# Reading substitutions in a minibinder against a Ralstonia Sel1 repeat protein

Target, a Sel1 repeat family protein (possibly one domain of it): MSSCVSGSKATDPIEQAWQLVDNGDIRKAYELLAPLLAEGVPAAEFLYSRFSFSDVESIDQFEARSIRLLRSASAAGYAPALHALAVHYDMGDVVNRDPCEASRLFRAAAEAGHPKAMLAHGLDLFYGSNGMVKNEERGLFLVGRAADEGVEGAQEVFERVSAFMRKQ

Starting binder, 67 residues: MTRDERKALMLSLFEKYAFRGALIFFIREAAEAYEAEGNTDAEEVVEEVRAVVKESFRLKRLNLEER

Backbone model:
């Protein structure tokens, strides 16, 4: 029996999993993610990097798994994973702090369209910091793009950096 | 401004902006002002702030576990 009932409005399981996580239904979210994780889908790896079940793993095990999944999704070029992994290296959170690696990952995330990474990479270019060759004009442009995308604080940063350049 | 007041300011900037771009810009400004007052421990204060922010990230991960 049957024939398939029309599934023409089949929902994206990643979108469903995000909604379940937002509602606190993380066990159901994992059930949707499990087949996608087996396939190595980067969006699923990123989402599962963000939660854990305390009856299954310790905090140390969660942190190790989280970094492993972020590295896997980052290797596929997934912008949210690149940005999250950059933050880990920038802060030395779970990994040894490495601001040059963070800057490289922020650059990759910005090139993949991540607005918060545009702000981070733009500032590294503006100052020539963390292994980036100084480029004030490109840096200001990226800070401005982050502001246009609505990144919190980016408009204030853009205005201050612009004012600094005019005084030079 | 005292060391503790400067540290509290830097922590509030971390809480508001929660990522490197805002951290670099506003923390750099606060650290430079602190150094301009003749203080030599600005890097130490920034590292103390970083440690608090790292713990905050860890606690946010734990909170997601419990939902």
């Amino acid at each position: 029996m049957s024939s398939c009932v029309s599934g023409s409005k089949a929902t994206d399981p990643i979108e469903q999993a995000w909604q379940l996580v937002d509602n606190g239904d993380i066990r159901k979210a994992y059930e949707l993610l499990a087949p996608l994780l087996a396939e190595g889908v980067p969006a699923a790896e990123f989402l599962y990097s963000r939660f854990s079940f305390s009856d299954v793993e310790s905090i140390d095990q969660f942190e190790a798994r989280s970094i492993r999944l972020l590295r896997s999704a980052s290797a596929a070029g997934y912008a949210p994973a690149l940005h999250a992994l950059a933050v880990h290296y920038d802060m030395g959170d779970v990994v040894n702090r490495d601001p040059c690696e963070a800057s490289r990952l922020f650059r990759a995330a910005a090139e993949a369209g991540h607005p918060k990474a545009m702000l981070a990479h733009g500032l590294d270019l503006f100052y020539g910091s963390n292994g980036m060759v100084k480029n004030e004009e490109r840096g200001l442009f990226l800070v401005g793009r982050a502001a246009d995308e609505g990144v919190e604080g980016a408009q204030e940063v853009f205005e201050r950096v612009s004012a600094f350049m005019r005084k030079q | 401004m005292t060391r503790d007041e400067r540290k509290a300011l830097m922590l509030s900037l971390f809480e508001k902006y929660a990522f490197r771009g805002a951290l670099i810009f506003f923390i750099r400004e606060a650290a430079e002002a602190y150094e301009a007052e003749g203080n030599t421990d600005a890097e130490e204060v920034v590292e103390e702030v970083r440690a608090v922010v790292k713990e905050s990230f860890r606690l946010k991960r734990l909170n997601l576990e419990e939902r």

On one side of the site, binder helix 2 lies against target L123, Y127, V157 and R160. On the other, helix 3 meets target I59, F62 and M91 and the acidic E63 and D93. The structures and binding outcomes are computational predictions, not experimental measurements. Each step alters the reference, meaning the best design so far.

## Step 1

Problem: Binder loop residue F19 rests on target K116, L119 and V151, while L64 only grazes the target. What does F19D/L64G do?

Solution: The modelled interaction gets much stronger, and this becomes the reference. D19 just brushes target K116 and G64 has no stable partner, but binder F57 now meets target M91, and binder R58 reaches target I59 and D60. Better seating of helix 3 may explain the gain, though neither substitution can be credited alone.

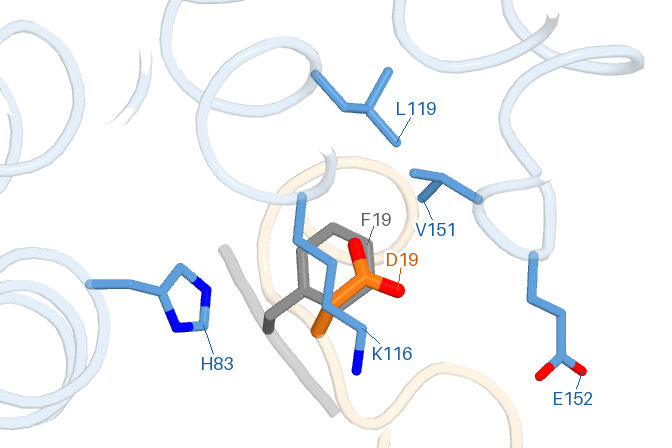
F19D beside target K116, L119 and V151, with the old side chain gray, the new one orange and target residues blue. In every panel, a dashed line is a polar contact in that particular model; the text goes by what most predictions agree on, which may be fewer bonds.

## Step 2

Problem: Binder F25 in helix 2 contacts target L123, V157, R160 and V161, and F57 in helix 3 contacts target M91 and D93. How does F25A/F57W compare?

Solution: It is inferior by the score. W57 adds target V87, but A25 retains only target V157. Removing the ring from that largely hydrophobic patch probably outweighs anything tryptophan adds.

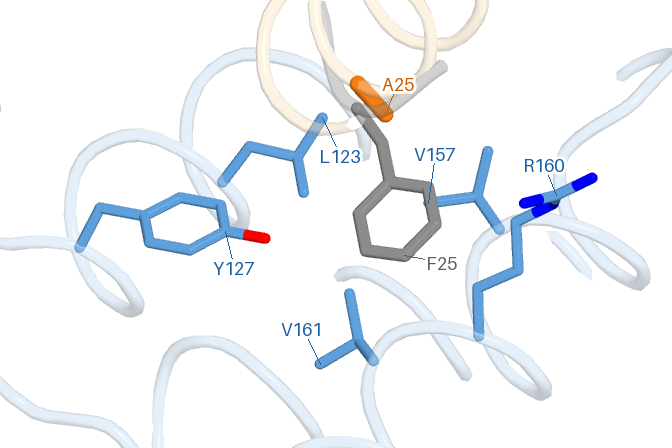
F25A among target L123, V157, R160 and V161.

## Step 3

Problem: Binder R50 in helix 3 touches target M91 and the similarly charged R97. What follows from R50N?

Solution: The modelled interaction gets much weaker, and the binder can no longer be placed reliably. Removing a like charge might seem helpful, but the uncertain structure offers no explanation of the loss.

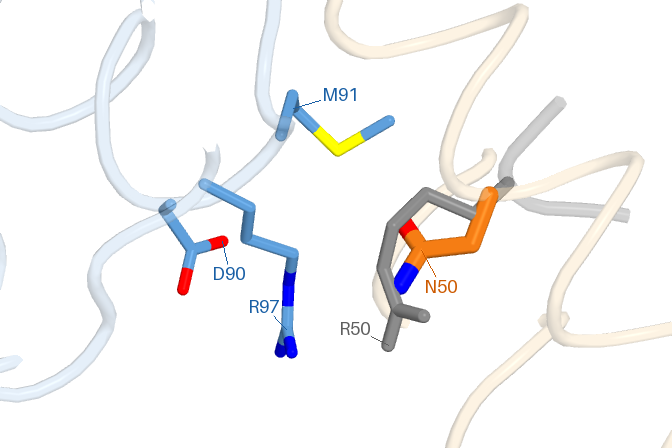
R50N, overlaid on the reference pose, near target D90, M91 and R97.

## Step 4

Problem: Binder R28 in helix 2 lies against target Y127. What is the effect of R28Y?

Solution: By the score, the variant is far inferior. Y28 finds no lasting contact, the binder shifts, and its F25 and F26 lose target V161 and E156, respectively. A long, flexible arginine may reach Y127 where a rigid ring cannot.

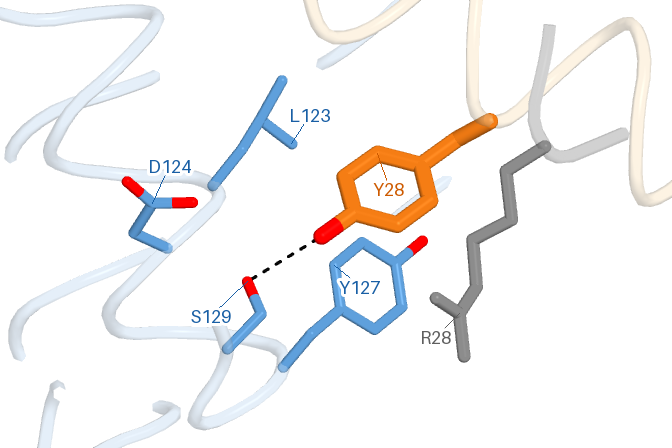
R28Y near target L123 and Y127.

## Step 5

Problem: In helix 3, binder K54 touches target G92 and D93, while R61 contacts target F62 and forms salt bridges with E63 and D93. How does K54T/R61P fare?

Solution: A much weaker modelled interaction results. In a shifted pose, T54 meets target M91, and P61 meets target F51, S52, I59 and F62. Losing positive charge beside an acidic patch is a likely cost, and proline may also distort the helix.

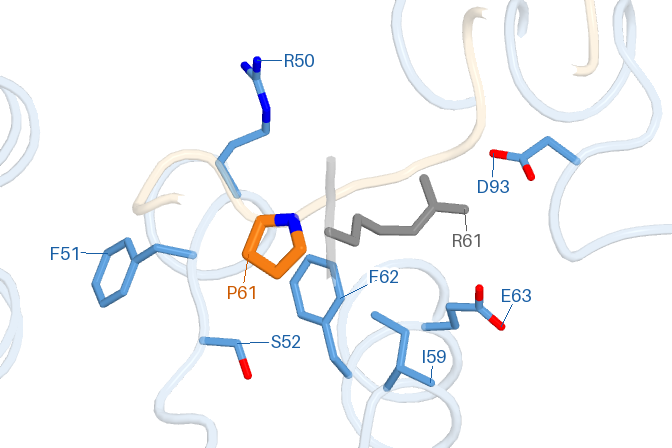
R61P with target I59, F62, E63 and D93.

## Step 6

Problem: Binder F14 in helix 1 leans on target M91. What happens with F14A?

Solution: The design is superior by the score and replaces the reference. A14 has no steady partner, but the pose moves: binder Y17 hydrogen-bonds to target E156, binder D19 meets target V151, and binder F25 reaches target Y127. The smaller side chain may let the binder settle toward that side.

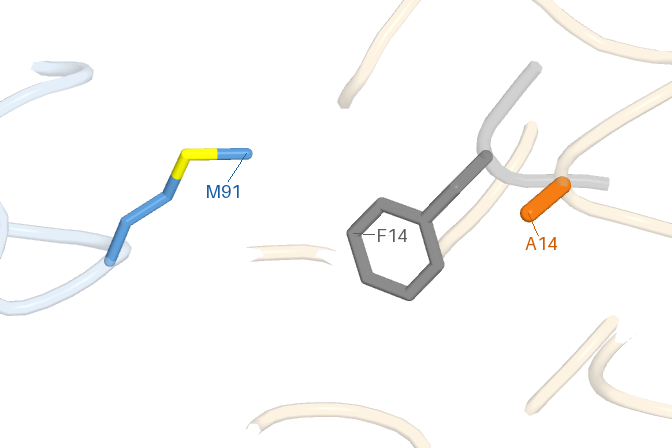
F14A beside target M91.

## Step 7

Problem: In helix 2, binder F26 contacts target E156, V157 and R160, and binder R28 contacts target Y127. What does F26W/R28I do?

Solution: The modelled interaction weakens greatly. The binder repositions, leaving W26 without a stable contact and I28 merely grazing target R160. Tryptophan may be too bulky here and isoleucine too short for Y127, but their effects are not separated.

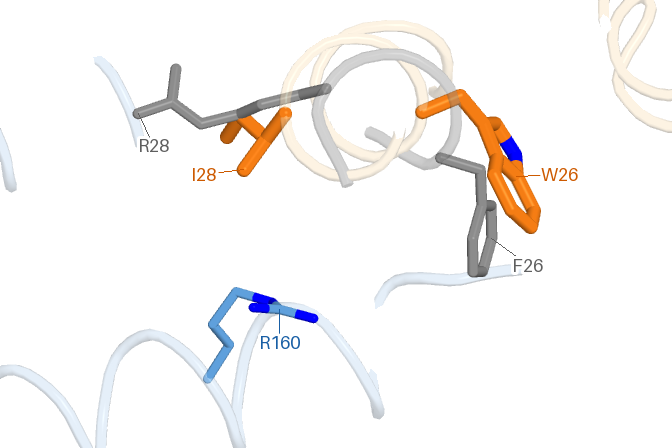
F26W/R28I near target R160, with the old binder overlaid on the new pose.

## Step 8

Problem: Binder R6 in helix 1 has no regular target contact, while R20 in helix 2 forms a salt bridge with target D90 and touches M91. How does R6L/R20W compare?

Solution: It is superior by the score, and both substitutions carry forward. W20 covers target V87, D90 and M91 and hydrogen-bonds to D90, while L6 stays unengaged. An indole offers both nonpolar surface and a hydrogen-bond donor, making W20 the likelier contributor, though it is not tested alone.

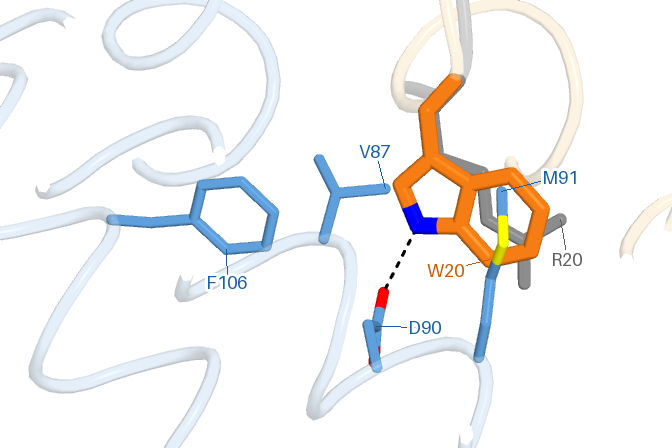
R20W among target V87, D90, M91 and F106.

## Step 9

Problem: Binder R58 in helix 3 forms a salt bridge with target E63. What follows from R58E?

Solution: The modelled interaction gets weaker. E58 sits near target E63 and D93, so attraction probably gives way to repulsion.

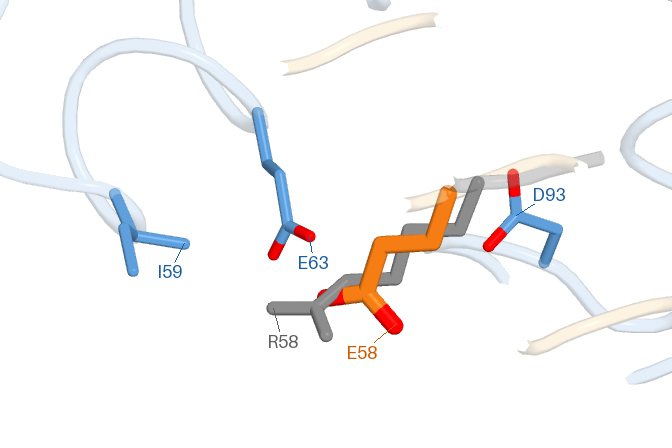
R58E near target I59, E63 and D93.

## Step 10

Problem: Binder K54 rests on target D93, and binder loop residue G64 skims target R50. What is the effect of K54M/G64D?

Solution: This pair is inferior by the score. The pose shifts, M54 meets target M91, and D64 forms a salt bridge with target R27 but also approaches target D55. That like-charge encounter, or the loss of lysine beside D93, may outweigh the new bridge.

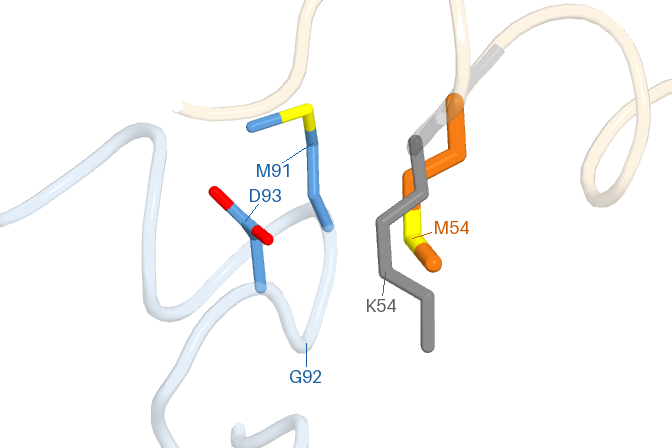
K54M beside target M91, G92 and D93.

## Step 11

Problem: Binder R61 pairs with target E63 and D93 and touches F62, while its neighbor L62 lies on target I59 and F62. How does R61N/L62N fare?

Solution: The predicted interaction is weaker. N61 keeps only target F62, and N62 only target I59. Short, neutral amides presumably replace neither the salt bridges nor leucine's hydrophobic surface.

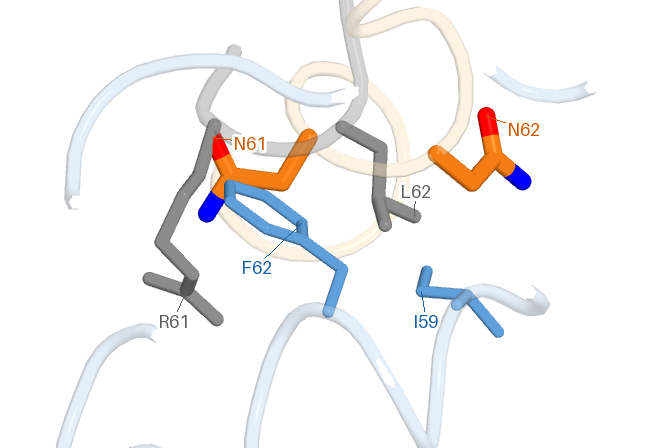
R61N/L62N near target I59 and F62, with the old binder overlaid on the new pose.

## Step 12

Problem: Binder E29 in helix 2 forms a salt bridge with target R160. What happens with E29R?

Solution: The result is far inferior by the score. R29 hydrogen-bonds to target Y127, while binder R28 loses its hold there. Reversing the charge beside R160 probably costs much more than the new bond returns.

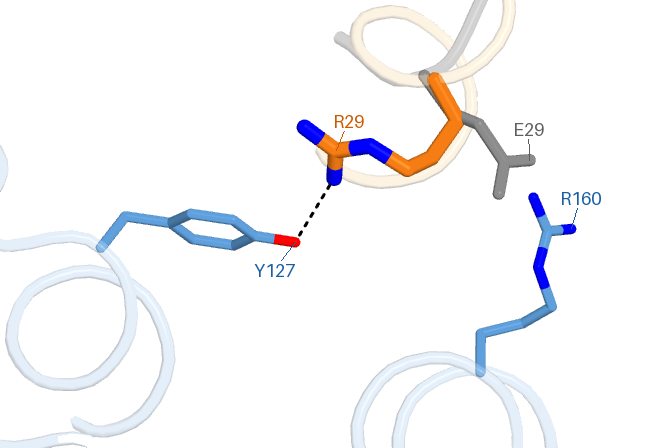
E29R with target Y127 and R160.

## Step 13

Problem: Binder R28 touches target Y127, and binder R50 touches target M91 and R97. What does R28I/R50W do?

Solution: It weakens the modelled interaction. Neither new side chain holds a target contact. Both positions may depend on arginine's flexible reach, though the loss cannot be divided between them.

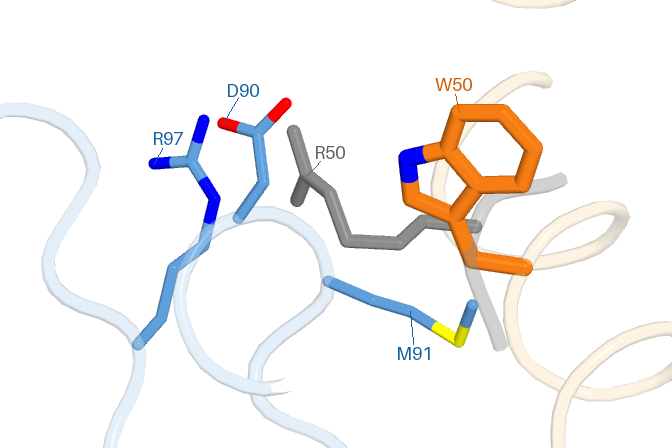
R50W near target D90, M91 and R97.

## Step 14

Problem: Binder D19 contacts target V151, and G21 in helix 2 lightly brushes target L119 and L123. How does D19N/G21A compare?

Solution: The two designs are about level by the score, so the reference stays. N19 makes a backbone hydrogen bond with target E152, and A21 meets target L119 and A120. Losses elsewhere, including binder F57 leaving target V87, may cancel these gains.

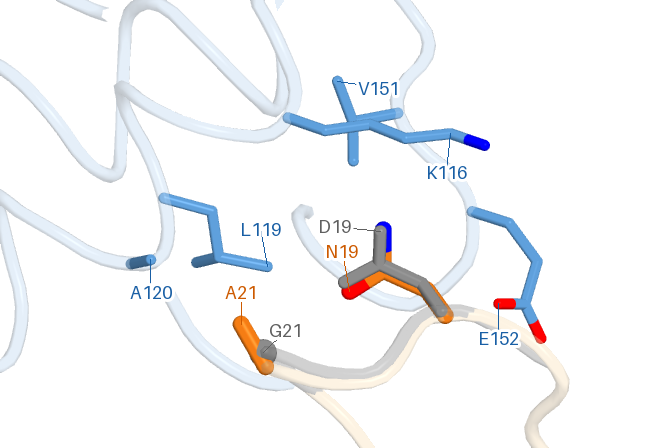
D19N/G21A among target L119, A120, V151 and E152.

## Step 15

Problem: Binder I24 in helix 2 has no persistent target contact. What follows from I24K?

Solution: The modelled interaction gets stronger, making this the reference. K24 forms a salt bridge with target D90, suggesting that lysine supplies the length and charge to engage this acid.

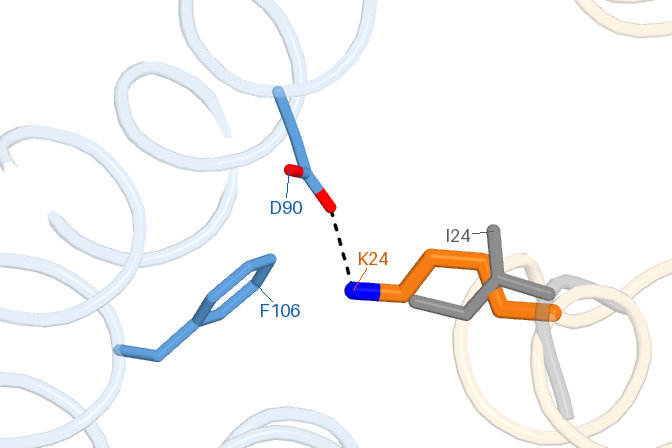
I24K beside target D90 and F106.

## Step 16

Problem: Binder R50 now touches only target R97, another positive residue. What is the effect of R50Y?

Solution: The variant is inferior by the score, and Y50 makes no stable contact. Arginine outperforms each replacement tried here despite the neighboring like charge, a preference the contacts do not fully explain.

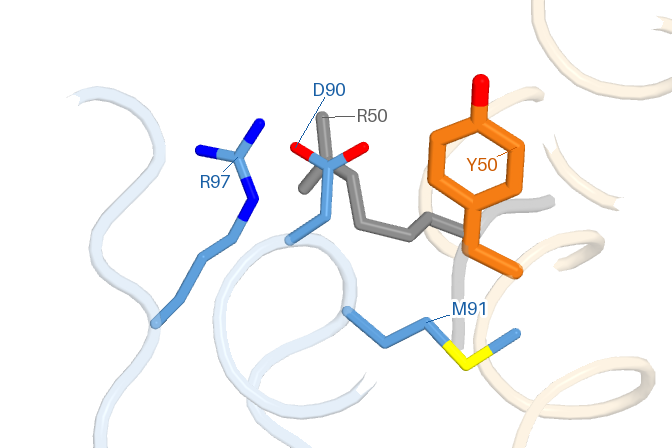
R50Y near target D90, M91 and R97.

## What this target wants from a binder

The best design comes from step 15 and carries R6L/F14A/F19D/R20W/I24K/L64G. It is far superior to the start by the score, and its interface is predicted with confidence.

Final sequence: MTRDELKALMLSLAEKYADWGALKFFIREAAEAYEAEGNTDAEEVVEEVRAVVKESFRLKRLNGEER

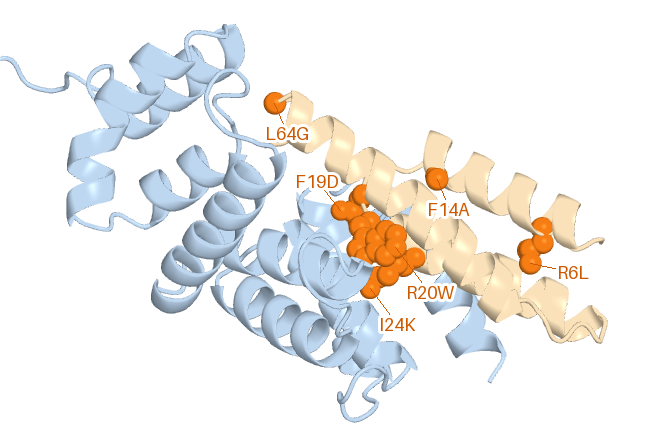
The final complex, with the target pale blue, the binder pale orange and side chains that differ from the start as orange spheres.

In binder helix 2, the predictions favor phenylalanines at 25 and 26 against the patch around target V157, flanked by R28 on target Y127 and an acidic E29 opposite target R160. Around target V87, D90 and M91, they favor an aromatic hydrogen-bond donor at binder position 20 and a positive charge at 24.

In helix 3, the preferred designs present basic K54, R58 and R61 to target E63 and D93, with hydrophobic F57 on target V87 and M91 and L62 on target I59 and F62. They also keep binder R50 and a small residue at 14.

The predictions argue against reversing charges at binder positions 29 and 58 or replacing the arginines at 28 and 50 with rings. Paired substitutions also caution against shrinking F25, enlarging F26, or removing the charge at 54 or 61.